Target: Toxin-antitoxin system HicB family antitoxin, from Bacillales (possibly one domain of it): MSAKKQFPLRLDPKIYEALELWSSDEFRSVNSHIEFVLREALKNAGRLPGRPNTNANRMTPSAPDENNSQE
Starting binder, a 79-residue minibinder: SEESEEELIELEIEIDEDFLKLAVKILAKIIVRPAKRIGMSKEEWVAEVYEFLQDAKEDGFIESEEEVEEILKEVLKEA

Computed backbone of the complex, before any changes:
Amino acid sequence: MSAKKQFPLRLDPKIYEALELWSSDEFRSVNSHIEFVLREALKNAGRLPGRPNTNANRMTPSAPDENNSQE
Amino acid sequence: SEESEEELIELEIEIDEDFLKLAVKILAKIIVRPAKRIGMSKEEWVAEVYEFLQDAKEDGFIESEEEVEEILKEVLKEA
């Protein structure tokens, strides 16, 4: 389980207002919208540094009994 | 009248420590889009991104001025 850290994002008020309008169009708070965009980009960036083809092969064992901390 | 300075809006964004530098880069790009939408010149939004990156360095999310400059270059390429 990785640790979490709070990043203090400081924004010009005009930039914040534009983000607020963008978030409202998506029916989210500003924080939720930023976190959504961040999460989507992190997911996509995991593929950008190279060719993650070898990572795809790690999912082929078809042995789902190794997750003993599932609840 | 004069411009009111630096009444910045602060948000707290939760970041996984495994991806600090990458998250900072993504957040820098998130700033560019709305800055351009409100009509900031290139010089203005570059300054905003630079200030953001300096804050991230001071808070320990990136480690060096070299990383600040590298991220800024990447943001400029995409903008």

Everything below, structures and binding outcomes alike, is predicted from computed models of the two proteins together; none of it was measured.

### Variant 1: L27G + I30L + P34A

All three changes are in the binder's helix 1. Leu27 sits against target Phe7, Ile30 against target Val37, and Pro34 against target Ile15, Ala18 and Leu19.

The L27G + I30L + P34A variant binds the target much worse, probably, so the starting design stays the incumbent. The model doesn't settle on a reliable pose, so there are no new contacts to read. Glycine has no side chain to offer Phe7, which may be part of the problem.

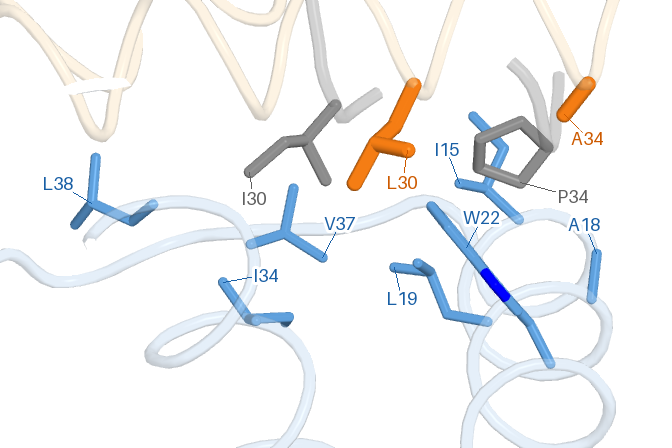
Close-up of I30L and P34A laid onto the earlier design's pose, with target Ile15, Ala18, Leu19, Trp22, Ile34, Val37 and Leu38; old side chains are gray, new ones orange and target residues blue. Dashes in these pictures mark polar contacts in a single prediction; some don't hold up in repeat predictions, and the text doesn't count them.

### Variant 2: E12P + L20A + P34A

Glu12, in strand 1, makes a backbone hydrogen bond to target Asn31. Leu20 has only a marginal contact with target Lys5. Pro34 touches target Ile15, Ala18 and Leu19.

One would expect this variant, compared with the incumbent, to bind the target about as tightly. It isn't carried forward. Pro12 loses the hydrogen bond, Ala20 loses its contact, and Ala34 keeps only Leu19. Binder Arg37 and Ile38 pick up target Trp22 and Ala18, which may offset those losses.

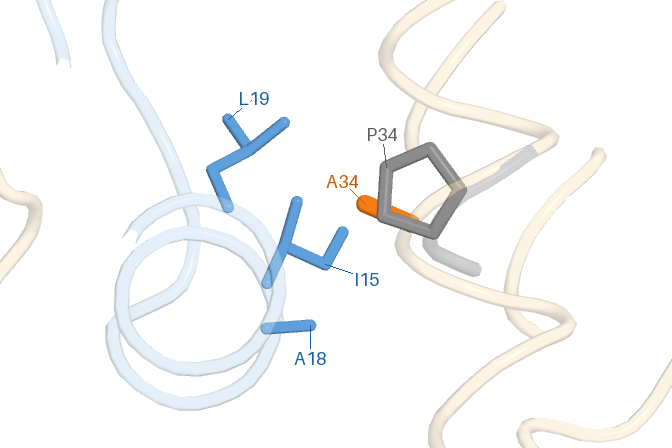
Close-up of P34A, with target Ile15, Ala18 and Leu19.

### Variant 3: L11I + F52Y + D55E

Leu11, mid-strand, pairs backbone to backbone with target Leu9 and touches target Tyr16. Phe52, in helix 2, sits on target Phe7 and Leu9. Asp55 is at the edge of target Arg10.

L11I + F52Y + D55E was evaluated for its effect on binding to the target, and the predicted call is strongly unfavorable. The incumbent stays. No dependable pose comes out, so the contacts can't say which change hurts, even though all three are chemically mild.

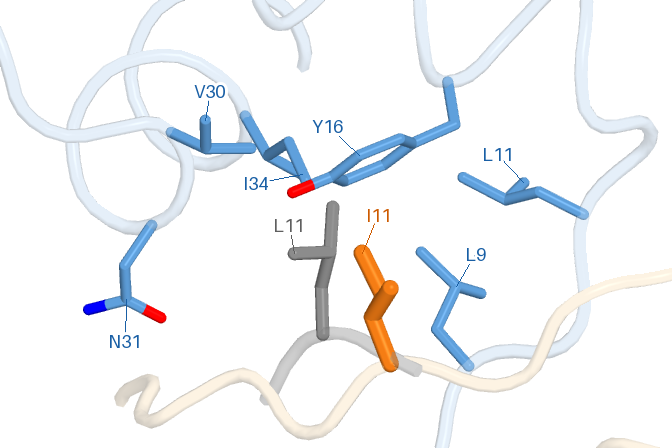
Close-up of L11I, with target Leu9, Leu11, Tyr16, Val30, Asn31 and Ile34.

### Variant 4: E5Y + E14P + D16P

Glu5 has no steady target contact. Glu14 lies on target Lys4, and Asp16 makes slight contact with target Ser2, Ala3 and Lys4.

Bottom line on E5Y + E14P + D16P: improved binding, by prediction. This is the new incumbent. Tyr5 still touches nothing steadily, Pro14 keeps Lys4 and adds target Glu35, and Pro16 now rests on target Leu42. A nonpolar residue plausibly suits Leu42 better than a charged one, though the three changes can't be separated.

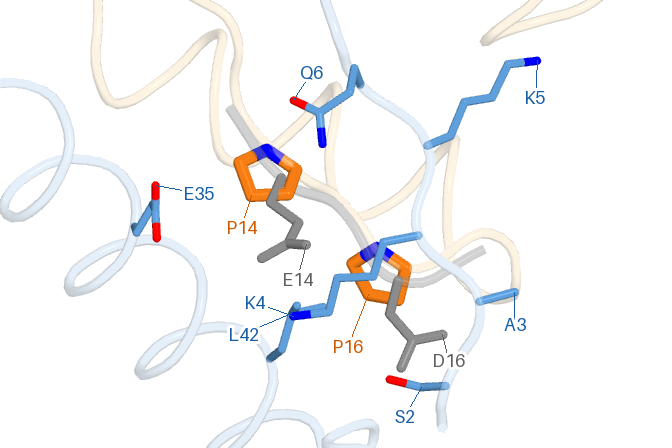
Close-up of E14P and D16P, with target Ser2, Ala3, Lys4, Lys5, Gln6, Glu35 and Leu42.

### Variant 5: P16R + L22P + D59E

Pro16 rests on target Leu42, Leu22 on target Leu42 and Arg47, and Asp59 forms a salt bridge with target Arg10.

The P16R + L22P + D59E variant's predicted grip on the target is far looser than before, and the incumbent stays. Arg16 and Pro22 both lose Leu42, while Glu59 swaps the salt bridge for contact with target Phe7 and Pro8. The whole pose moves, and binder Ile9 loses its backbone bond to target Leu11. Putting a charge where a nonpolar residue met Leu42 is a likely contributor.

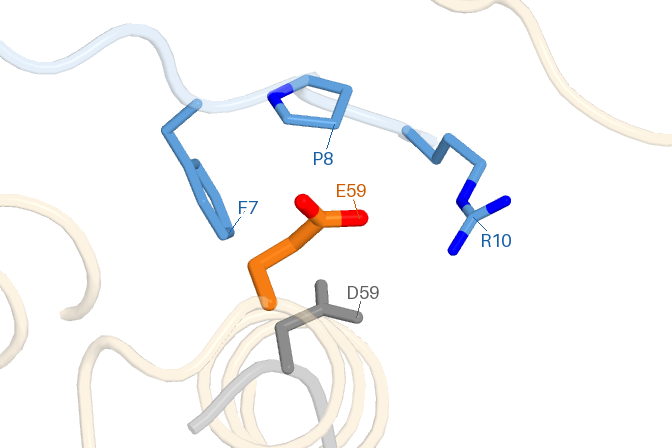
Close-up of D59E, with target Phe7, Pro8 and Arg10.

### Variant 6: L8F + E10R + L11F

Leu8 touches target Arg10 and Leu11. Glu10 lies against target Pro8 and Arg10. Leu11 has its backbone bond to target Leu9, plus contact with Leu9 and Tyr16.

Basically, L8F + E10R + L11F pushes predicted binding sharply downward. The incumbent stays. Phe8 shifts to Pro8, Arg10 of the binder moves to target Gln6, and Phe11 turns to target Phe7 and Leu38 without the backbone bond. Swapping an acid for a base beside target Arg10 probably sets like charges against each other.

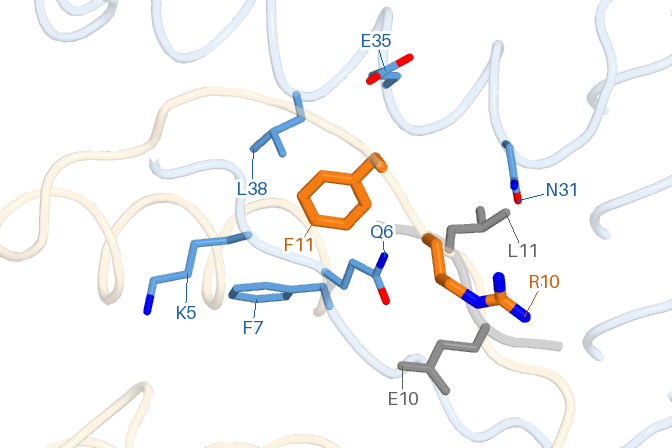
Close-up of L11F and E10R, the old binder laid onto the new pose, with target Lys5, Gln6, Phe7, Asn31, Glu35 and Leu38.

### Variant 7: I9W + F19S + M40V

Ile9 has a backbone bond to target Leu11 and sits on target Pro13 and Tyr16. Phe19 covers target Arg47, and Met40 touches target Ile15.

The I9W + F19S + M40V variant binds the target much worse, probably, and isn't kept. Trp9 reaches target Leu9, Tyr16 and Ile34, Ser19 hydrogen-bonds to Arg47, and Val40 moves to target Lys14. The pose shifts, and binder Leu11 loses its backbone bond. Tryptophan's extra bulk in the strand may be what displaces it.

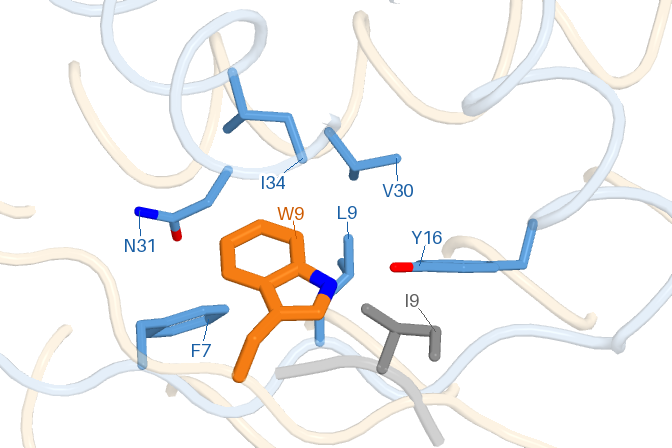
Close-up of I9W, the old binder laid onto the new pose, with target Phe7, Leu9, Tyr16, Val30, Asn31 and Ile34.

### Variant 8: I9W + L11V + A35F

Ile9 and Leu11 are the same strand residues, each with a backbone bond to the target and contact with target Tyr16. Ala35, in helix 1, sits on target Ile15.

One would expect this variant, compared with the incumbent, to bind the target far more weakly. The incumbent stays. There is no trustworthy pose to inspect. Two of the changes add a lot of bulk, so crowding is a fair guess.

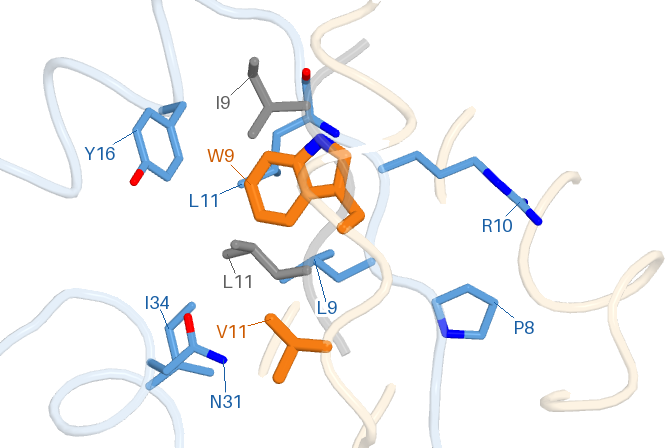
Close-up of I9W and L11V laid onto the earlier design's pose, with target Pro8, Leu9, Arg10, Leu11, Tyr16, Asn31 and Ile34.

### Variant 9: L11A + A35K

Leu11 sits on target Leu9 and Tyr16; Ala35 sits on target Ile15.

L11A + A35K was evaluated for its effect on binding to the target, and the predicted call is strongly unfavorable. The incumbent stays. Again the model gives no settled pose. Alanine offers less nonpolar surface than leucine, and lysine brings a charge toward Ile15; either could contribute.

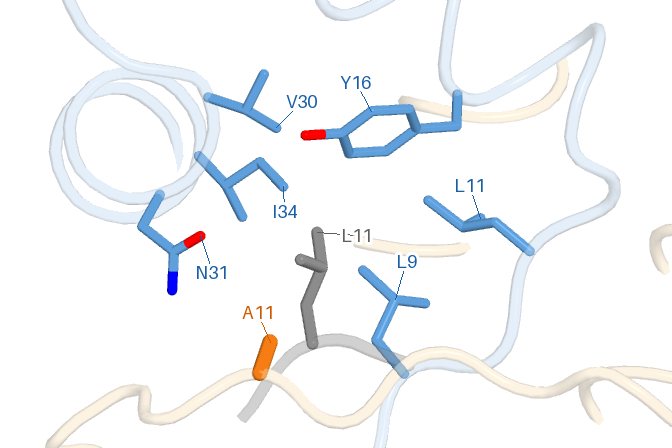
Close-up of L11A laid onto the earlier design's pose, with target Leu9, Leu11, Tyr16, Val30, Asn31 and Ile34.

### Variant 10: E17Y + F19Q

Glu17 makes a backbone bond to target Ala3 and touches Ala3 and Lys4. Phe19 covers target Arg47.

Bottom line on E17Y + F19Q: poorer binding, by prediction. The incumbent stays. Tyr17 keeps all its contacts and adds target Lys5. Gln19 leaves Arg47 for target Leu42, where a polar side chain is probably a poor match.

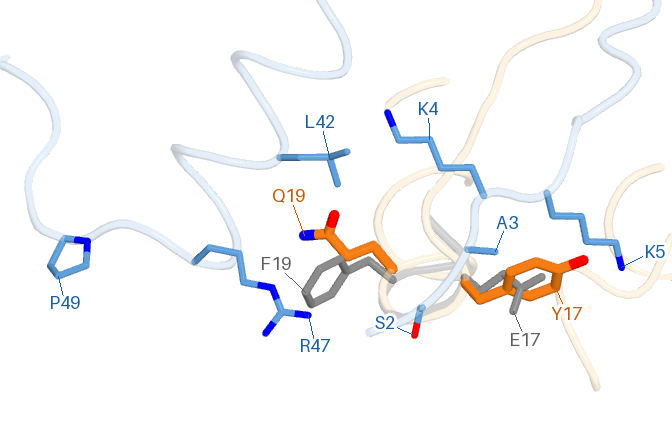
Close-up of E17Y and F19Q, with target Ser2, Ala3, Lys4, Lys5, Leu42, Arg47 and Pro49.

### Variant 11: F19L + R37K + F52Y

Phe19 covers target Arg47, Arg37 lightly touches target Ala18 and Trp22, and Phe52 sits on target Phe7 and Leu9.

The F19L + R37K + F52Y variant's predicted grip on the target is far looser than before, so nothing is carried forward. With no reliable pose, the contacts don't explain it. F52Y does put a polar hydroxyl on a ring that was facing nonpolar residues.

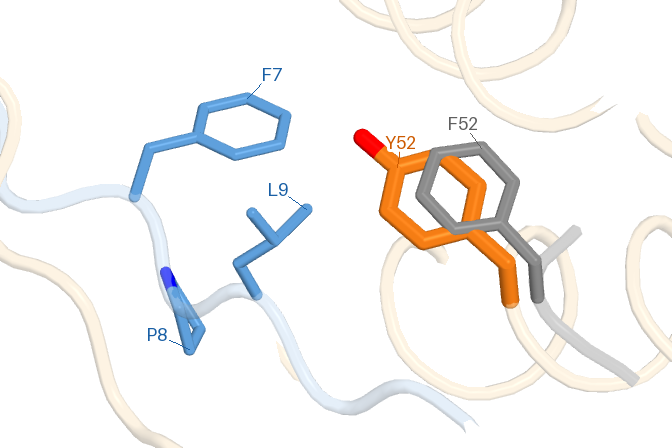
Close-up of F52Y, with target Phe7, Pro8 and Leu9.

### Variant 12: A23S + P34A + I38H

Ala23 grazes target Leu38. Pro34 touches target Ile15, Ala18, Leu19 and Trp22. Ile38 sits on target Lys14 and Ile15.

Basically, A23S + P34A + I38H pushes predicted binding upward, and it becomes the new incumbent. Ser23 also grazes target Leu42, Ala34 keeps only Leu19, and His38 keeps only Lys14. Binder Arg37 gains target Trp22. The contacts don't really account for the improvement, and no single change can claim it.

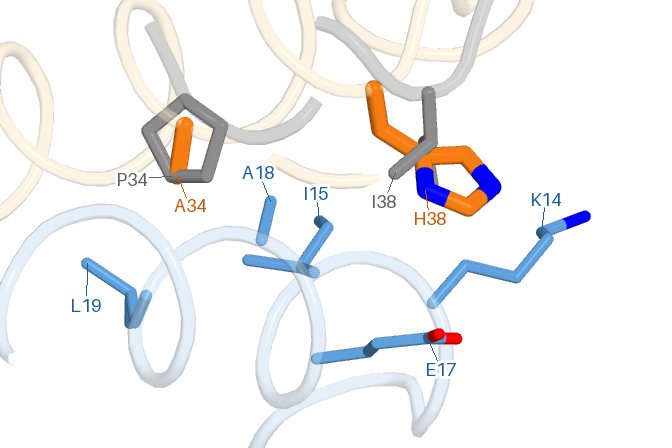
Close-up of P34A and I38H, the old binder laid onto the new pose, with target Lys14, Ile15, Glu17, Ala18 and Leu19.

### Variant 13: D18Q + S23L + K29Y

Asp18 grazes target Ser2, Ser23 grazes target Leu38 and Leu42, and Lys29 has no steady contact.

The D18Q + S23L + K29Y variant binds the target much worse, probably. The incumbent stays. Leu23 digs into target Phe7 and Leu38, while positions 18 and 29 touch nothing steadily. The pose shifts, costing binder Ile9 its backbone bond to target Leu11. The larger Leu23 may be driving that shift.

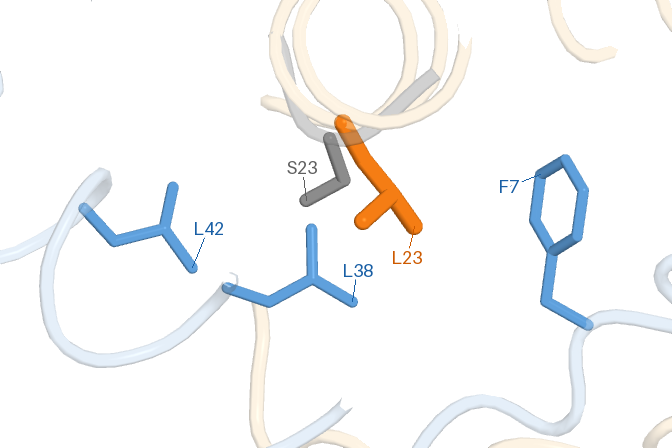
Close-up of S23L, with target Phe7, Leu38 and Leu42.

### Variant 14: D59L + E78R

Asp59 now only grazes target Pro8, and Glu78, in helix 3, is clear of the target.

One would expect this variant, compared with the incumbent, to bind the target about as tightly. It isn't carried forward. Leu59 gains a backbone bond to target Lys5 and contact with Phe7 and Pro8, but binder Leu27 loses Phe7 and binder Leu8 loses target Leu11. Those gains and losses may cancel.

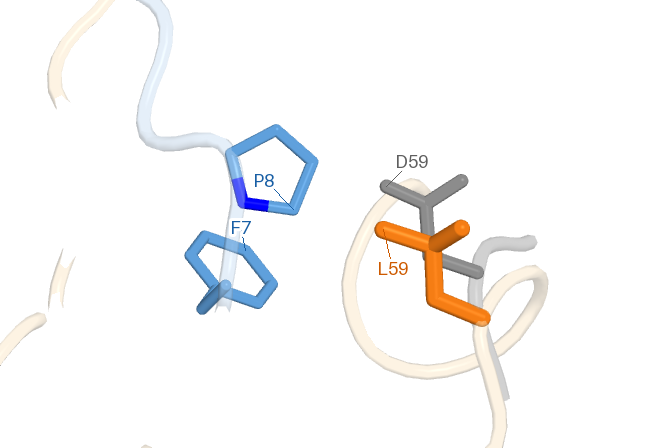
Close-up of D59L, with target Phe7 and Pro8.

### Variant 15: E12Y + P16V + E74S

Glu12 has its backbone bond to target Asn31, Pro16 rests on target Leu42, and Glu74 touches nothing.

E12Y + P16V + E74S was evaluated for its effect on binding to the target, and the predicted call is strongly unfavorable. The incumbent stays. No firm pose emerges, so the cause is open. Valine is nonpolar like proline, so polarity at position 16 doesn't explain it.

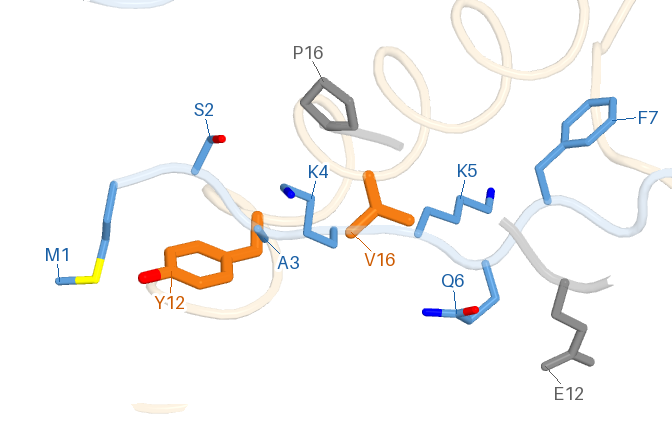
Close-up of P16V and E12Y laid onto the earlier design's pose, with target Met1, Ser2, Ala3, Lys4, Lys5, Gln6 and Phe7.

### Variant 16: E12G + L27F + R33E

Glu12 has the backbone bond to target Asn31, Leu27 sits on target Phe7, and Arg33 lies on target Trp22.

Bottom line on E12G + L27F + R33E: much poorer binding, by prediction. The incumbent stays. Gly12 loses its bond. Phe27 gains target Leu9, Ile34 and Leu38, and Glu33 still touches Trp22, yet binder Arg37 loses its salt bridge with target Asp25. That lost charge pair is one plausible cost.

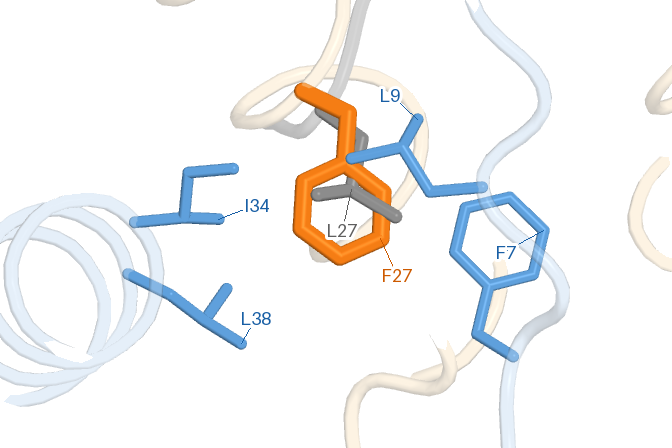
Close-up of L27F, with target Phe7, Leu9, Ile34 and Leu38.

### Variant 17: P14E + E48N + K77A

Pro14 touches target Lys4 and Glu35. Glu48, in helix 2, sits on target Asp12 and Ile15, with its charge close to Asp12's like charge. Lys77 touches nothing.

The P14E + E48N + K77A variant's predicted grip on the target is about as tight as before, and it isn't carried forward. Glu14 makes a backbone bond to Glu35 but puts a like charge beside it. Asn48 keeps its contacts and removes the clash of charge with Asp12. The two effects may balance.

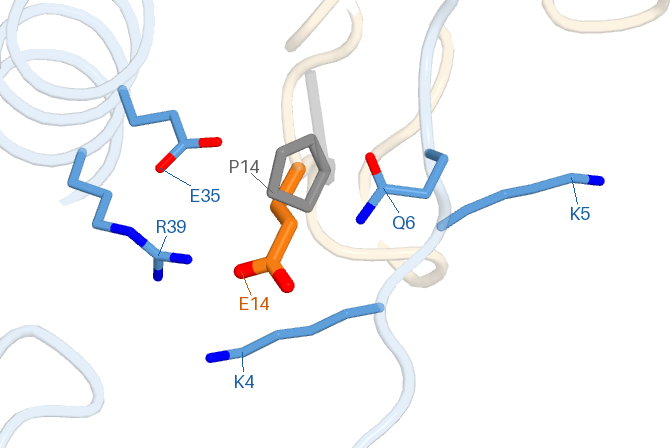
Close-up of P14E, with target Lys4, Lys5, Gln6, Glu35 and Arg39.

### Variant 18: E12I + L22I + S23Y

Glu12 has the backbone bond to target Asn31, Leu22 sits on target Leu42 and Arg47, and Ser23 grazes target Leu38 and Leu42.

Basically, E12I + L22I + S23Y pushes predicted binding downward, and the incumbent stays. Ile12 moves to target Gln6 and Pro8, Ile22 keeps both contacts, and Tyr23 adds target Pro49. Meanwhile binder Glu10 loses target Arg10 and binder Pro16 loses Leu42. Losing the opposite-charge contact at Arg10 may matter.

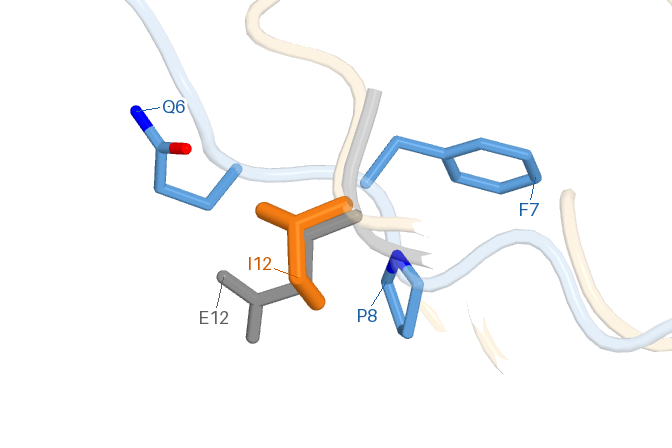
Close-up of E12I, with target Gln6, Phe7 and Pro8.

### Variant 19: E48N + F52N

Glu48 sits on target Asp12 and Ile15, with like charges close. Phe52 sits on target Phe7 and Leu9.

The E48N + F52N variant binds the target better, probably, and becomes the new incumbent. Asn48's side chain hydrogen-bonds to the backbone of target Arg10 and Asp12, and Asn52's to the backbone of Arg10. Small polar side chains plausibly suit this exposed backbone, and Asn48 also removes a like charge near Asp12.

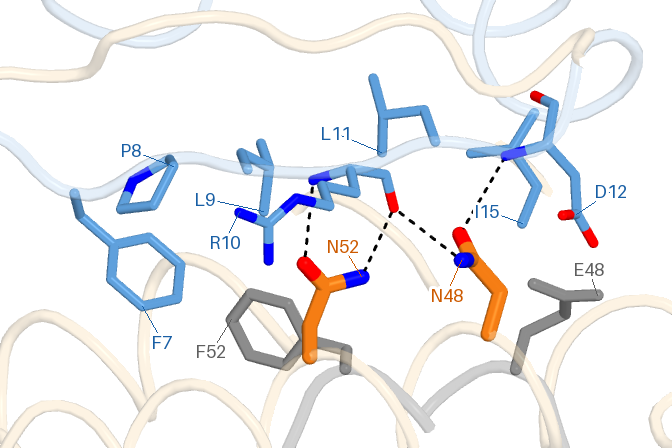
Close-up of E48N and F52N, with target Phe7, Pro8, Leu9, Arg10, Leu11, Asp12 and Ile15.

### Where it ends up, and what this target wants

That variant is the overall best, predicted to bind far better than the start. It carries E5Y, E14P, D16P, A23S, P34A, I38H, E48N and F52N.
Final binder: SEESYEELIELEIPIPEDFLKLSVKILAKIIVRAAKRHGMSKEEWVANVYENLQDAKEDGFIESEEEVEEILKEVLKEA

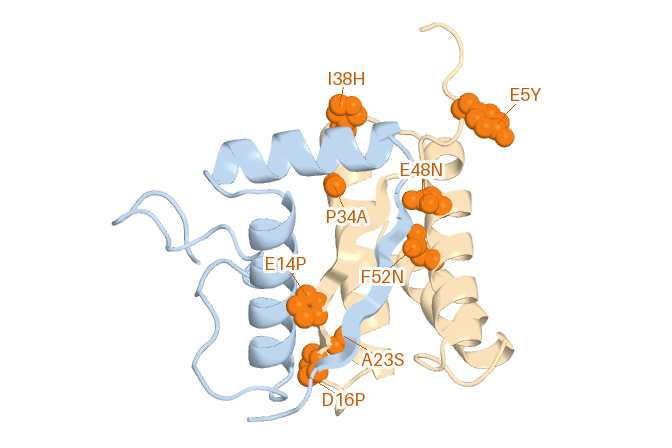
The whole final complex, target pale blue and binder pale orange, with side chains that differ from the start as orange spheres.

The predictions favor keeping strand 1 paired with the target's own strand. Keep Ile9 and Leu11: Trp at 9, and Ile, Phe, Val or Ala at 11, all came out far worse, though always alongside other changes. Keep an acid at 10, facing target Arg10. Position 12 is less clear: Pro passed in one combination, while Tyr, Gly and Ile sat in losing ones.

On helix 1, nonpolar side chains at 22, 26, 27, 30 and 31 cover the target's greasy patch around Phe7, Leu38 and Leu42. Leu27 looks better left alone, since both Gly and Phe appeared in much weaker variants. Keep 23 and 35 small, and keep Arg33 and Arg37 near target Trp22 and Asp25. Ala34 is tolerated, but its own value is unproven. Phe19 over target Arg47 also looks worth keeping, as Ser, Gln and Leu all lost in company.

At the edge of the strand, Pro16 is favored over Arg or Val, again never tested alone. Pro14 is less certain, because a variant returning it to Glu held level.

On helix 2, the predictions favor Asn at 48 and 52, reaching the target backbone around Arg10 and Asp12. Asn48 without Asn52 came out level in a mixed variant, so the pair is the safer lesson. Avoid Tyr at 52, acids near target Asp12, and bulk that pushes the strand out of register.